# Mutating a minibinder against a bacterial ArsR family transcriptional regulator

Target, a DNA-binding ArsR family regulator: MLNAATFSALAEPHRLQIVELLSGQPLTVGEIAARLQLRQPQASKHLRVLSEAGLVAVQPAANRRIYALRAEPFQDLDGWLETYRGLWEGRFDRLEGYVQQLQDAAAPADPPADAPAETPSRQVSPSTERLP

Starting binder: SSPRERALRTLARIGERVREAKELLRERAEILRSGTASRATKLELLRKMKGVEAELAKLIELAKGIDGELVAMMKKNHPYFKLNIIVFEHKINQ

Backbone model:
């Protein structure tokens, strides 16, 4: 079920990382904690939030608590991602444009007509570079 | 190298990875829409997307020395790209 709780649960970086790990394979709390360099209580707390949001579940046949992603919410997320693809493409375009602006601002200024030792004509094309 | 030269190299890398991310998102959408891509094709796209995501994560850290708004924009876009990877991988593995 895709709702505000889903997005709230995924907004925290460690919870997004946990979901990423679980997209590849089911894992225990200990395995998740080790991979993310978290203490087990921290990993357990995140998994509780993800579970309460309906995103993960403990596999029922396991002798240990092995967590896996639930299929339904991730099928719903796939639909959401496609529905909003145009909006996000626009955000990537703005980011790309901002990177270009920063590159343009940081690039060395073209050596202008003004020479360092003299005040050349303002209409002069680039000065000839000479040995000292 | 100078701080300015390092910043320009980082900006160039960010620009290239952002363009690449856009292209990979379009390829993902087409593969899912068409429904005809082989498992091998999907796995290769997944591998490419993971590589770009990992590089963008590193570049966010380098961007902190360049421009605060750049960092903010990258941090806003990066989870969306990561979520596309997660959903795609989960779908491939079903």
């Amino acid at each position: 079920m895709l709702n505000a709780a889903t997005f709230s649960a995924l907004a925290e970086p460690h919870r997004l990382q946990i979901v990423e790990l679980l997209s590849g394979q089911p894992l225990t709390v200990g395995e998740i904690a080790a991979r993310l360099q978290l203490r087990q209580p921290q990993a357990s707390k995140h998994l509780r939030v993800l579970s309460e949001a309906g995103l993960v579940a403990v596999q029922p046949a396991a002798n240990r608590r092995i967590y896996a992603l639930r299929a339904e919410p991730f099928q719903d997320l796939d639909g959401w991602l496609e529905t909003y693809r145009g909006l996000w493409e626009g955000r990537f375009d703005r980011l790309e444009g901002y990177v270009q602006q920063l590159q343009d601002a940081a690039a060395p200024a073209d050596p202008p007509a003004d020479a360092p030792a003299e005040t050349p004509s303002r209409q002069v094309s680039p000065s000839t570079e000479r040995l000292p | 190298s100078s701080p300015r030269e390092r910043a320009l190299r980082t900006l160039a890398r960010i620009g290239e990875r952002v363009r690449e991310a856009k292209e990979l998102l379009r390829e993902r959408a087409e593969i899912l829409r068409s429904g005809t891509a082989s498992r091998a094709t999907k796995l290769e796209l997944l591998r490419k997307m993971k590589g770009v995501e990992a590089e963008l994560a590193k570049l966010i850290e380098l961007a902190k020395g360049i421009d605060g708004e750049l960092v903010a924009m990258m941090k806003k876009n990066h989870p969306y790209f990561k979520l596309n990877i997660i959903v795609f991988e989960h779908k491939i593995n079903q």

All structures and effects described here were predicted by computation, and none came from binding measurements.

## H90F

H90, in the binder's third helix, lay against the target's L69, A71 and F74. Replacing it with phenylalanine was predicted to boost binding, and this mutant became the current lead. F90 kept the same partners, while binder K91 gained side-chain packing with target D78. All of the ring's partners were nonpolar, so phenylalanine probably suited them better than histidine, whose nitrogens prefer water or hydrogen bonds.

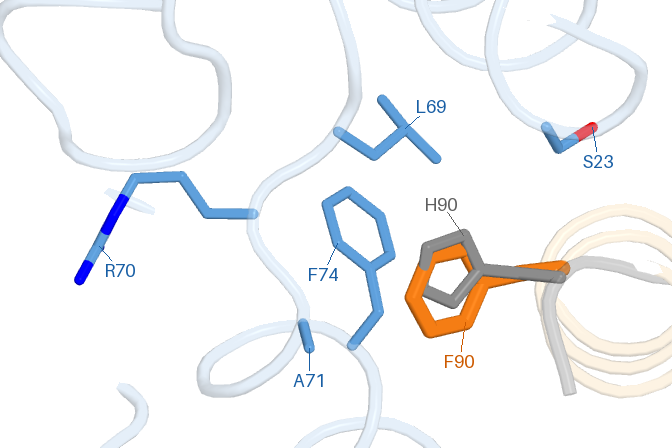
H90F beside target L69, A71 and F74, with the old side chain in gray, the new one in orange and target residues in blue. Only one of the repeated predictions is pictured each time, with dashes for its possible hydrogen bonds; the text follows the consensus of the predictions, so the two can differ.

## P79F

Binder P79, also in helix 3, had no persistent contact with the target. The predicted effect of phenylalanine here was positive, so P79F joined H90F in the current lead. The new ring reached target L10 and L16, and binder I86 picked up target F74. The likely benefit was burial of hydrophobic surface that proline had been too short to cover.

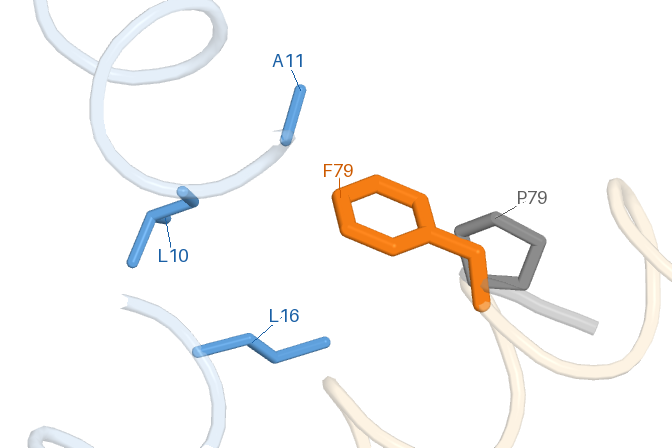
P79F with target L10, A11 and L16.

## N77V

In helix 3, binder N77 hydrogen-bonded to the backbone of target R91 and touched F92 and L95. Valine left predicted binding essentially unchanged, and the current lead stayed. V77 contacted all of these residues without the hydrogen bond, while binder A29 lost target R85. The bond appeared to be dispensable.

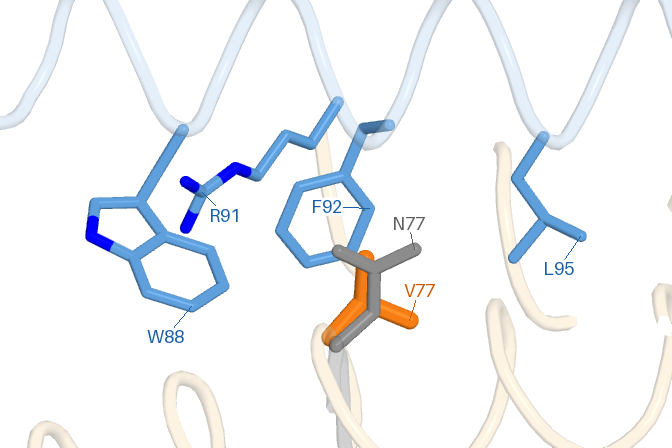
N77V with target W88, R91, F92 and L95.

## A12S

A12, in the binder's first helix, only grazed target Q103. With serine in its place, the predicted effect was neutral and the mutation was not kept. S12 remained just as marginal, although binder R4 gained a hydrogen bond to the backbone of target A106. A hydroxyl at this edge of the interface seemed to offer little.

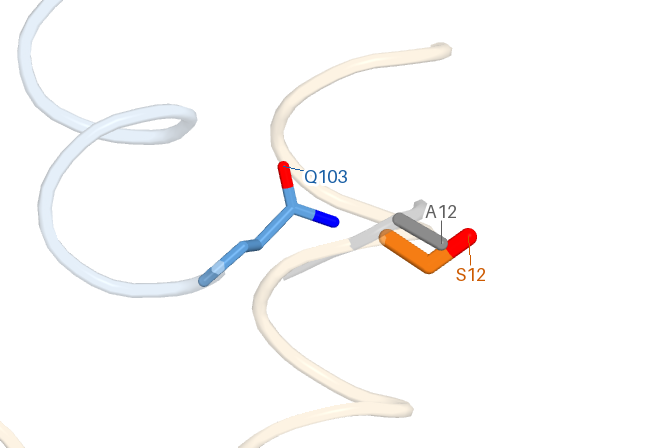
A12S next to target Q103.

## V87D

Binder V87, in helix 3, nestled against target L77, D78 and L81. Aspartate was predicted to impair binding and was rejected. D87 had the same neighbors but put a negative charge close to that of D78. Binder A29 also lost target R85, and binder N77 lost its hydrogen bond to target R91. Charge repulsion and the cost of placing a carboxylate against leucines were the probable causes.

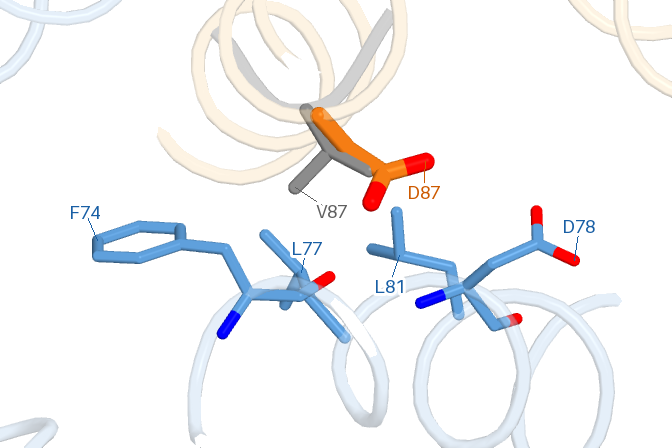
V87D among target F74, L77, D78 and L81.

## K82Y

From helix 3, binder K82 touched target L16 and formed a salt bridge with E20. Tyrosine made no appreciable difference to predicted binding, so lysine was retained. Y82 leaned on both residues and hydrogen-bonded to E20, which found a new salt-bridge partner in binder K50. Binder F79 gained target F7, but binder R28, I86 and F90 lost target D78, L16 and L69, respectively. These gains and losses may have canceled.

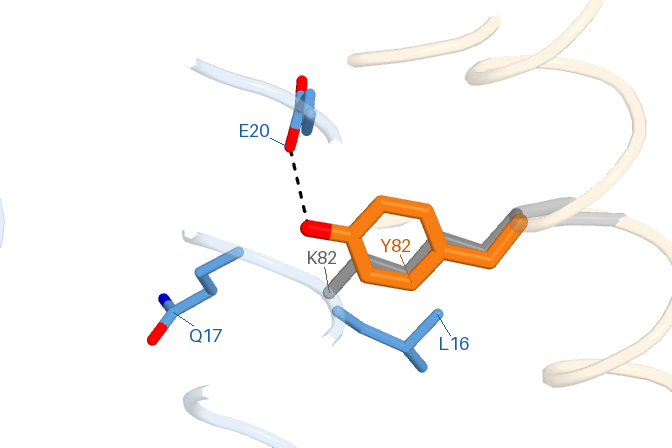
K82Y with target L16, Q17 and E20.

## N77A

The current lead still had N77, bonded to the backbone of target R91 and in contact with F92 and L95. Shortening it to alanine was predicted neither to improve nor to impair binding, and the mutant was set aside. A77 touched only F92, and binder A29 again lost target R85. Together with N77V, this suggested that neither the amide nor its bulk mattered much.

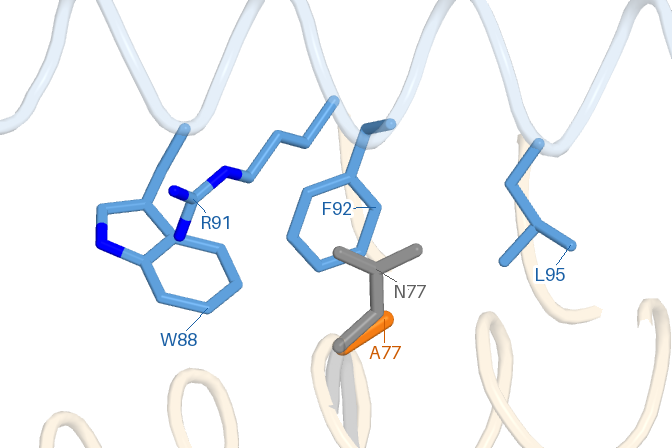
N77A with target W88, R91, F92 and L95.

## K91N

Near the end of helix 3, binder K91 rested against target D78 and formed a salt bridge with it. The predicted effect of asparagine was negligible, and the current lead was unchanged. N91 hydrogen-bonded to D78 instead, and binder F90 gained target S23. A neutral hydrogen-bond donor could apparently stand in for the charge.

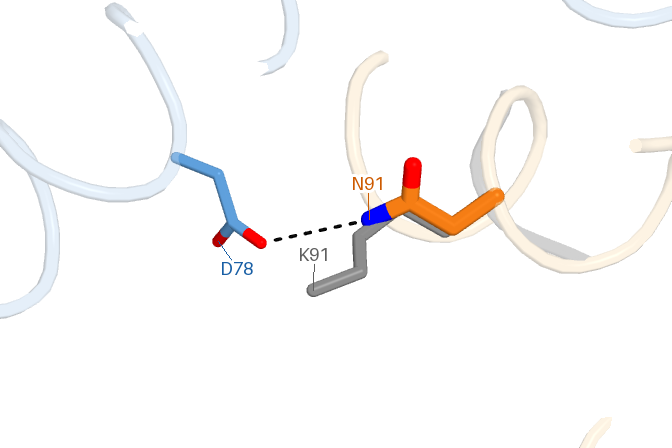
K91N opposite target D78.

## K76A

Binder K76, in helix 3, lay against the ring of target W88. Predicted binding held steady with alanine, which was not adopted. A76 merely brushed target W88 and R91, and binder R4 lost target P108. The lysine's contact with the tryptophan probably contributed little.

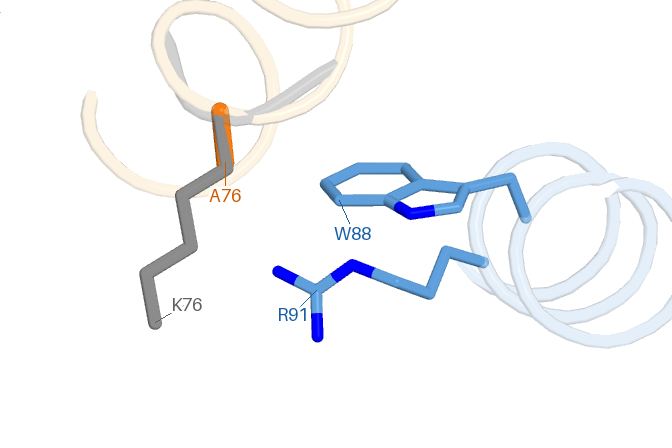
K76A near target W88 and R91.

## R28K

R28 reached from binder helix 1 to make a salt bridge with target D78. The lysine mutant was predicted to bind about as well as the current lead and did not replace it. K28 had no lasting target contact, while binder L83 gained target L81. The bridge may have been expendable because binder K91 also paired with D78.

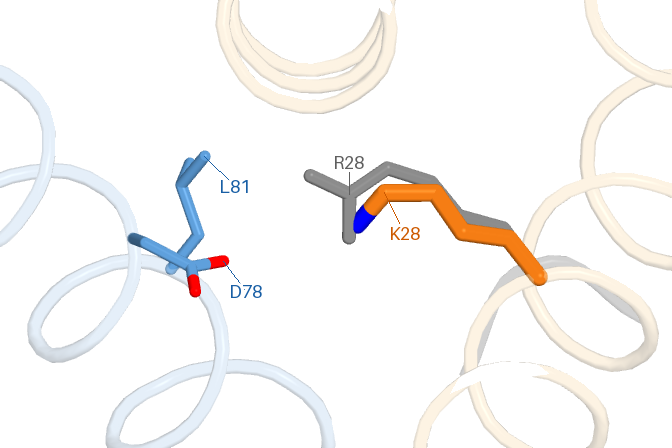
R28K with target D78 and L81.

## L11V

Binder L11, in helix 1, fitted against target V99, L102 and Q103. Valine had no clear predicted effect, and leucine stayed. V11 reached only Q103, and binder L8 and A29 lost target Q103 and R85, respectively. Binder R4 exchanged its contact with target P108 for a hydrogen bond to the A106 backbone. The contacts did not explain why so much lost packing was tolerated.

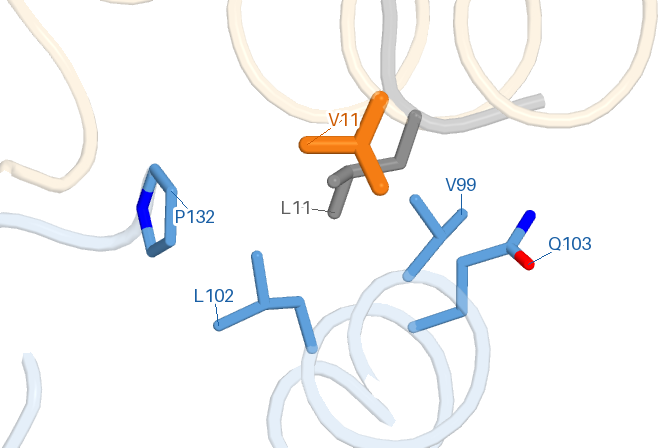
L11V with target V99, L102, Q103 and P132.

## A12L

Leucine was substituted for binder A12, which lay just within reach of target Q103. The predicted effect was again neutral, so alanine remained. L12 made fuller contact with Q103, and binder R4 hydrogen-bonded to the backbone of target A106 and A107. The backbone of binder L11 bonded to Q103, but that residue lost target V99. As with serine, the identity of this peripheral side chain seemed unimportant.

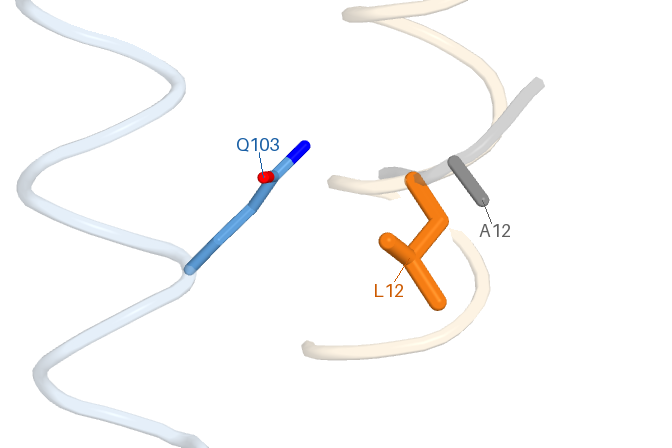
A12L next to target Q103.

## E69K

Early in helix 3, binder E69 touched target Y98. Reversing its charge was predicted neither to boost nor to diminish binding, and the mutation was dropped. K69 still touched Y98, although binder N77 lost its hydrogen bond to target R91. The contact probably relied on the aliphatic stem that glutamate and lysine share.

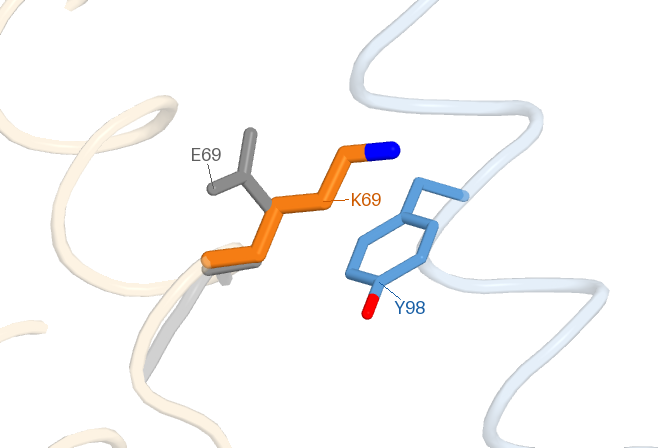
E69K beside target Y98.

## K91Q

Binder K91, still salt-bridged to target D78 in the current lead, was changed to glutamine. Predicted binding stayed about level, and lysine was kept. Q91 hydrogen-bonded to D78, while binder L83 and F90 gained target L81 and S23, respectively. The result agreed with K91N in suggesting that an uncharged polar partner was enough.

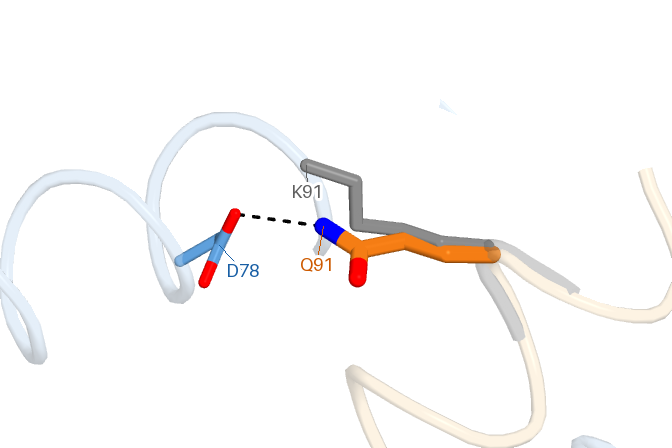
K91Q opposite target D78.

## L32I

L32, in binder helix 1, made only glancing contact with target D78. The predicted effect of isoleucine was negligible, and it was not carried forward. I32 was equally peripheral and no other contacts changed, so moving the side chain's branch point presumably altered little that the target could sense.

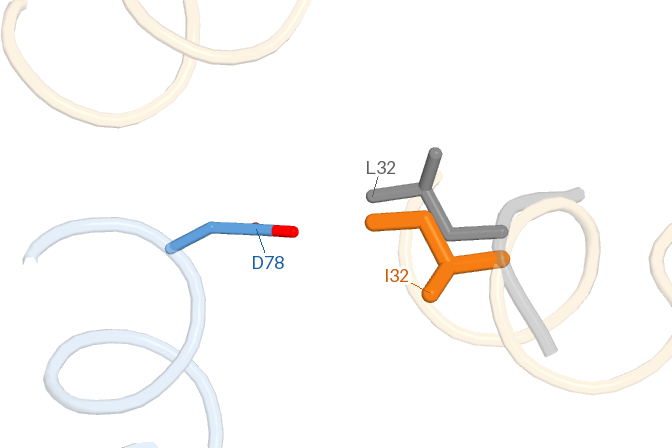
L32I near target D78.

## Y80D

Binder Y80, in helix 3, sat among target W80, L81, W88 and F92 and hydrogen-bonded to the L81 backbone. Aspartate left predicted binding roughly where it was, and the current lead stood.

D80 retained only W88 but formed a salt bridge with target R91. Binder L25 gained target W88, binder K76 gained target R91, and binder N77 bonded to the backbone of target F92. Binder R28 and A29 lost target D78 and R85, respectively. The new interactions may have offset the missing ring. Unlike D87, this aspartate had an opposite charge to pair with.

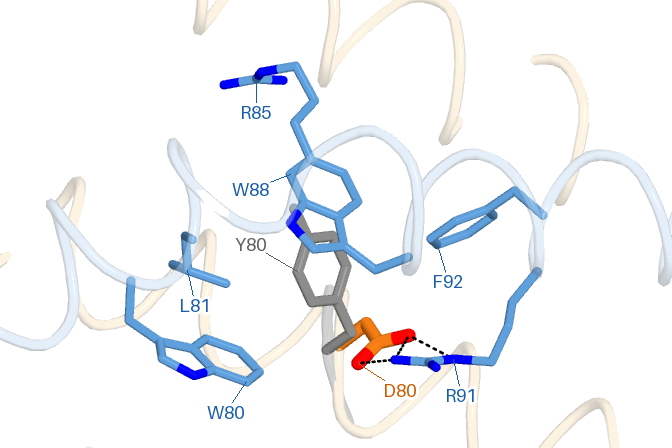
Y80D with target W80, L81, R85, W88, R91 and F92.

## A29W

Binder A29, in helix 1, touched target R85. Despite its size, tryptophan produced no clear change in predicted binding and was not retained. W29 contacted target E82 as well as R85, while binder R4 lost target P108 and binder N77 lost its hydrogen bond to target R91. Covering charged surface residues probably offered less than covering leucines had at position 79.

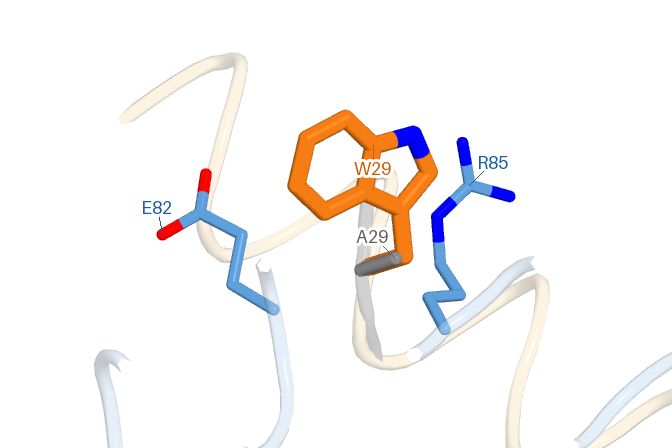
A29W with target E82 and R85.

## The final design

The best design overall was H90F+P79F. It was predicted to improve binding over the starting binder, and its interface was modeled with confidence.

Final binder: SSPRERALRTLARIGERVREAKELLRERAEILRSGTASRATKLELLRKMKGVEAELAKLIELAKGIDGELVAMMKKNHFYFKLNIIVFEFKINQ

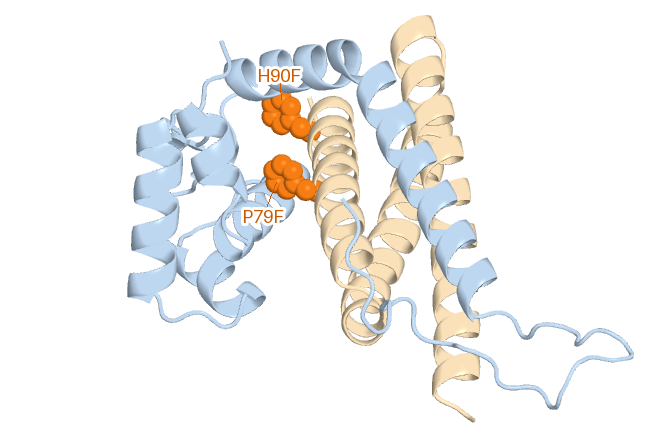
The final complex, with the target in pale blue, the binder in pale orange and the P79F and H90F side chains as orange spheres.

## What this target wants from a binder

The predictions favored hydrophobic side chains on binder helix 3 where it faced nonpolar target surface. Phenylalanine was preferred at position 90, against target L69, A71 and F74, and at position 79, against target L10 and L16. At position 87, beside target L77, D78 and L81, they favored valine over aspartate, making a negative charge there the clearest thing to avoid.

The modeled interface also rested on binder V18, L25, L70, M73 and M74, along the target helix bearing F92, L95, Y98 and L102, and on binder I86, against target L16, V19 and F74. Binder R19 and K22 supplied salt bridges to target E96, with K22 also reaching D93. These positions were never mutated, so their apparent need for nonpolar and basic side chains, respectively, remained untested.

Elsewhere the predictions were permissive. Binder positions 82 and 91 accepted either lysine or a neutral hydrogen-bond donor facing target E20 and D78, respectively. Positions 11, 12, 28, 29, 32, 69, 76, 77 and 80 tolerated every mutation tried, though only one at a time. Added bulk against polar surface brought no clear predicted gain, whereas phenylalanine against the target's hydrophobic patches did.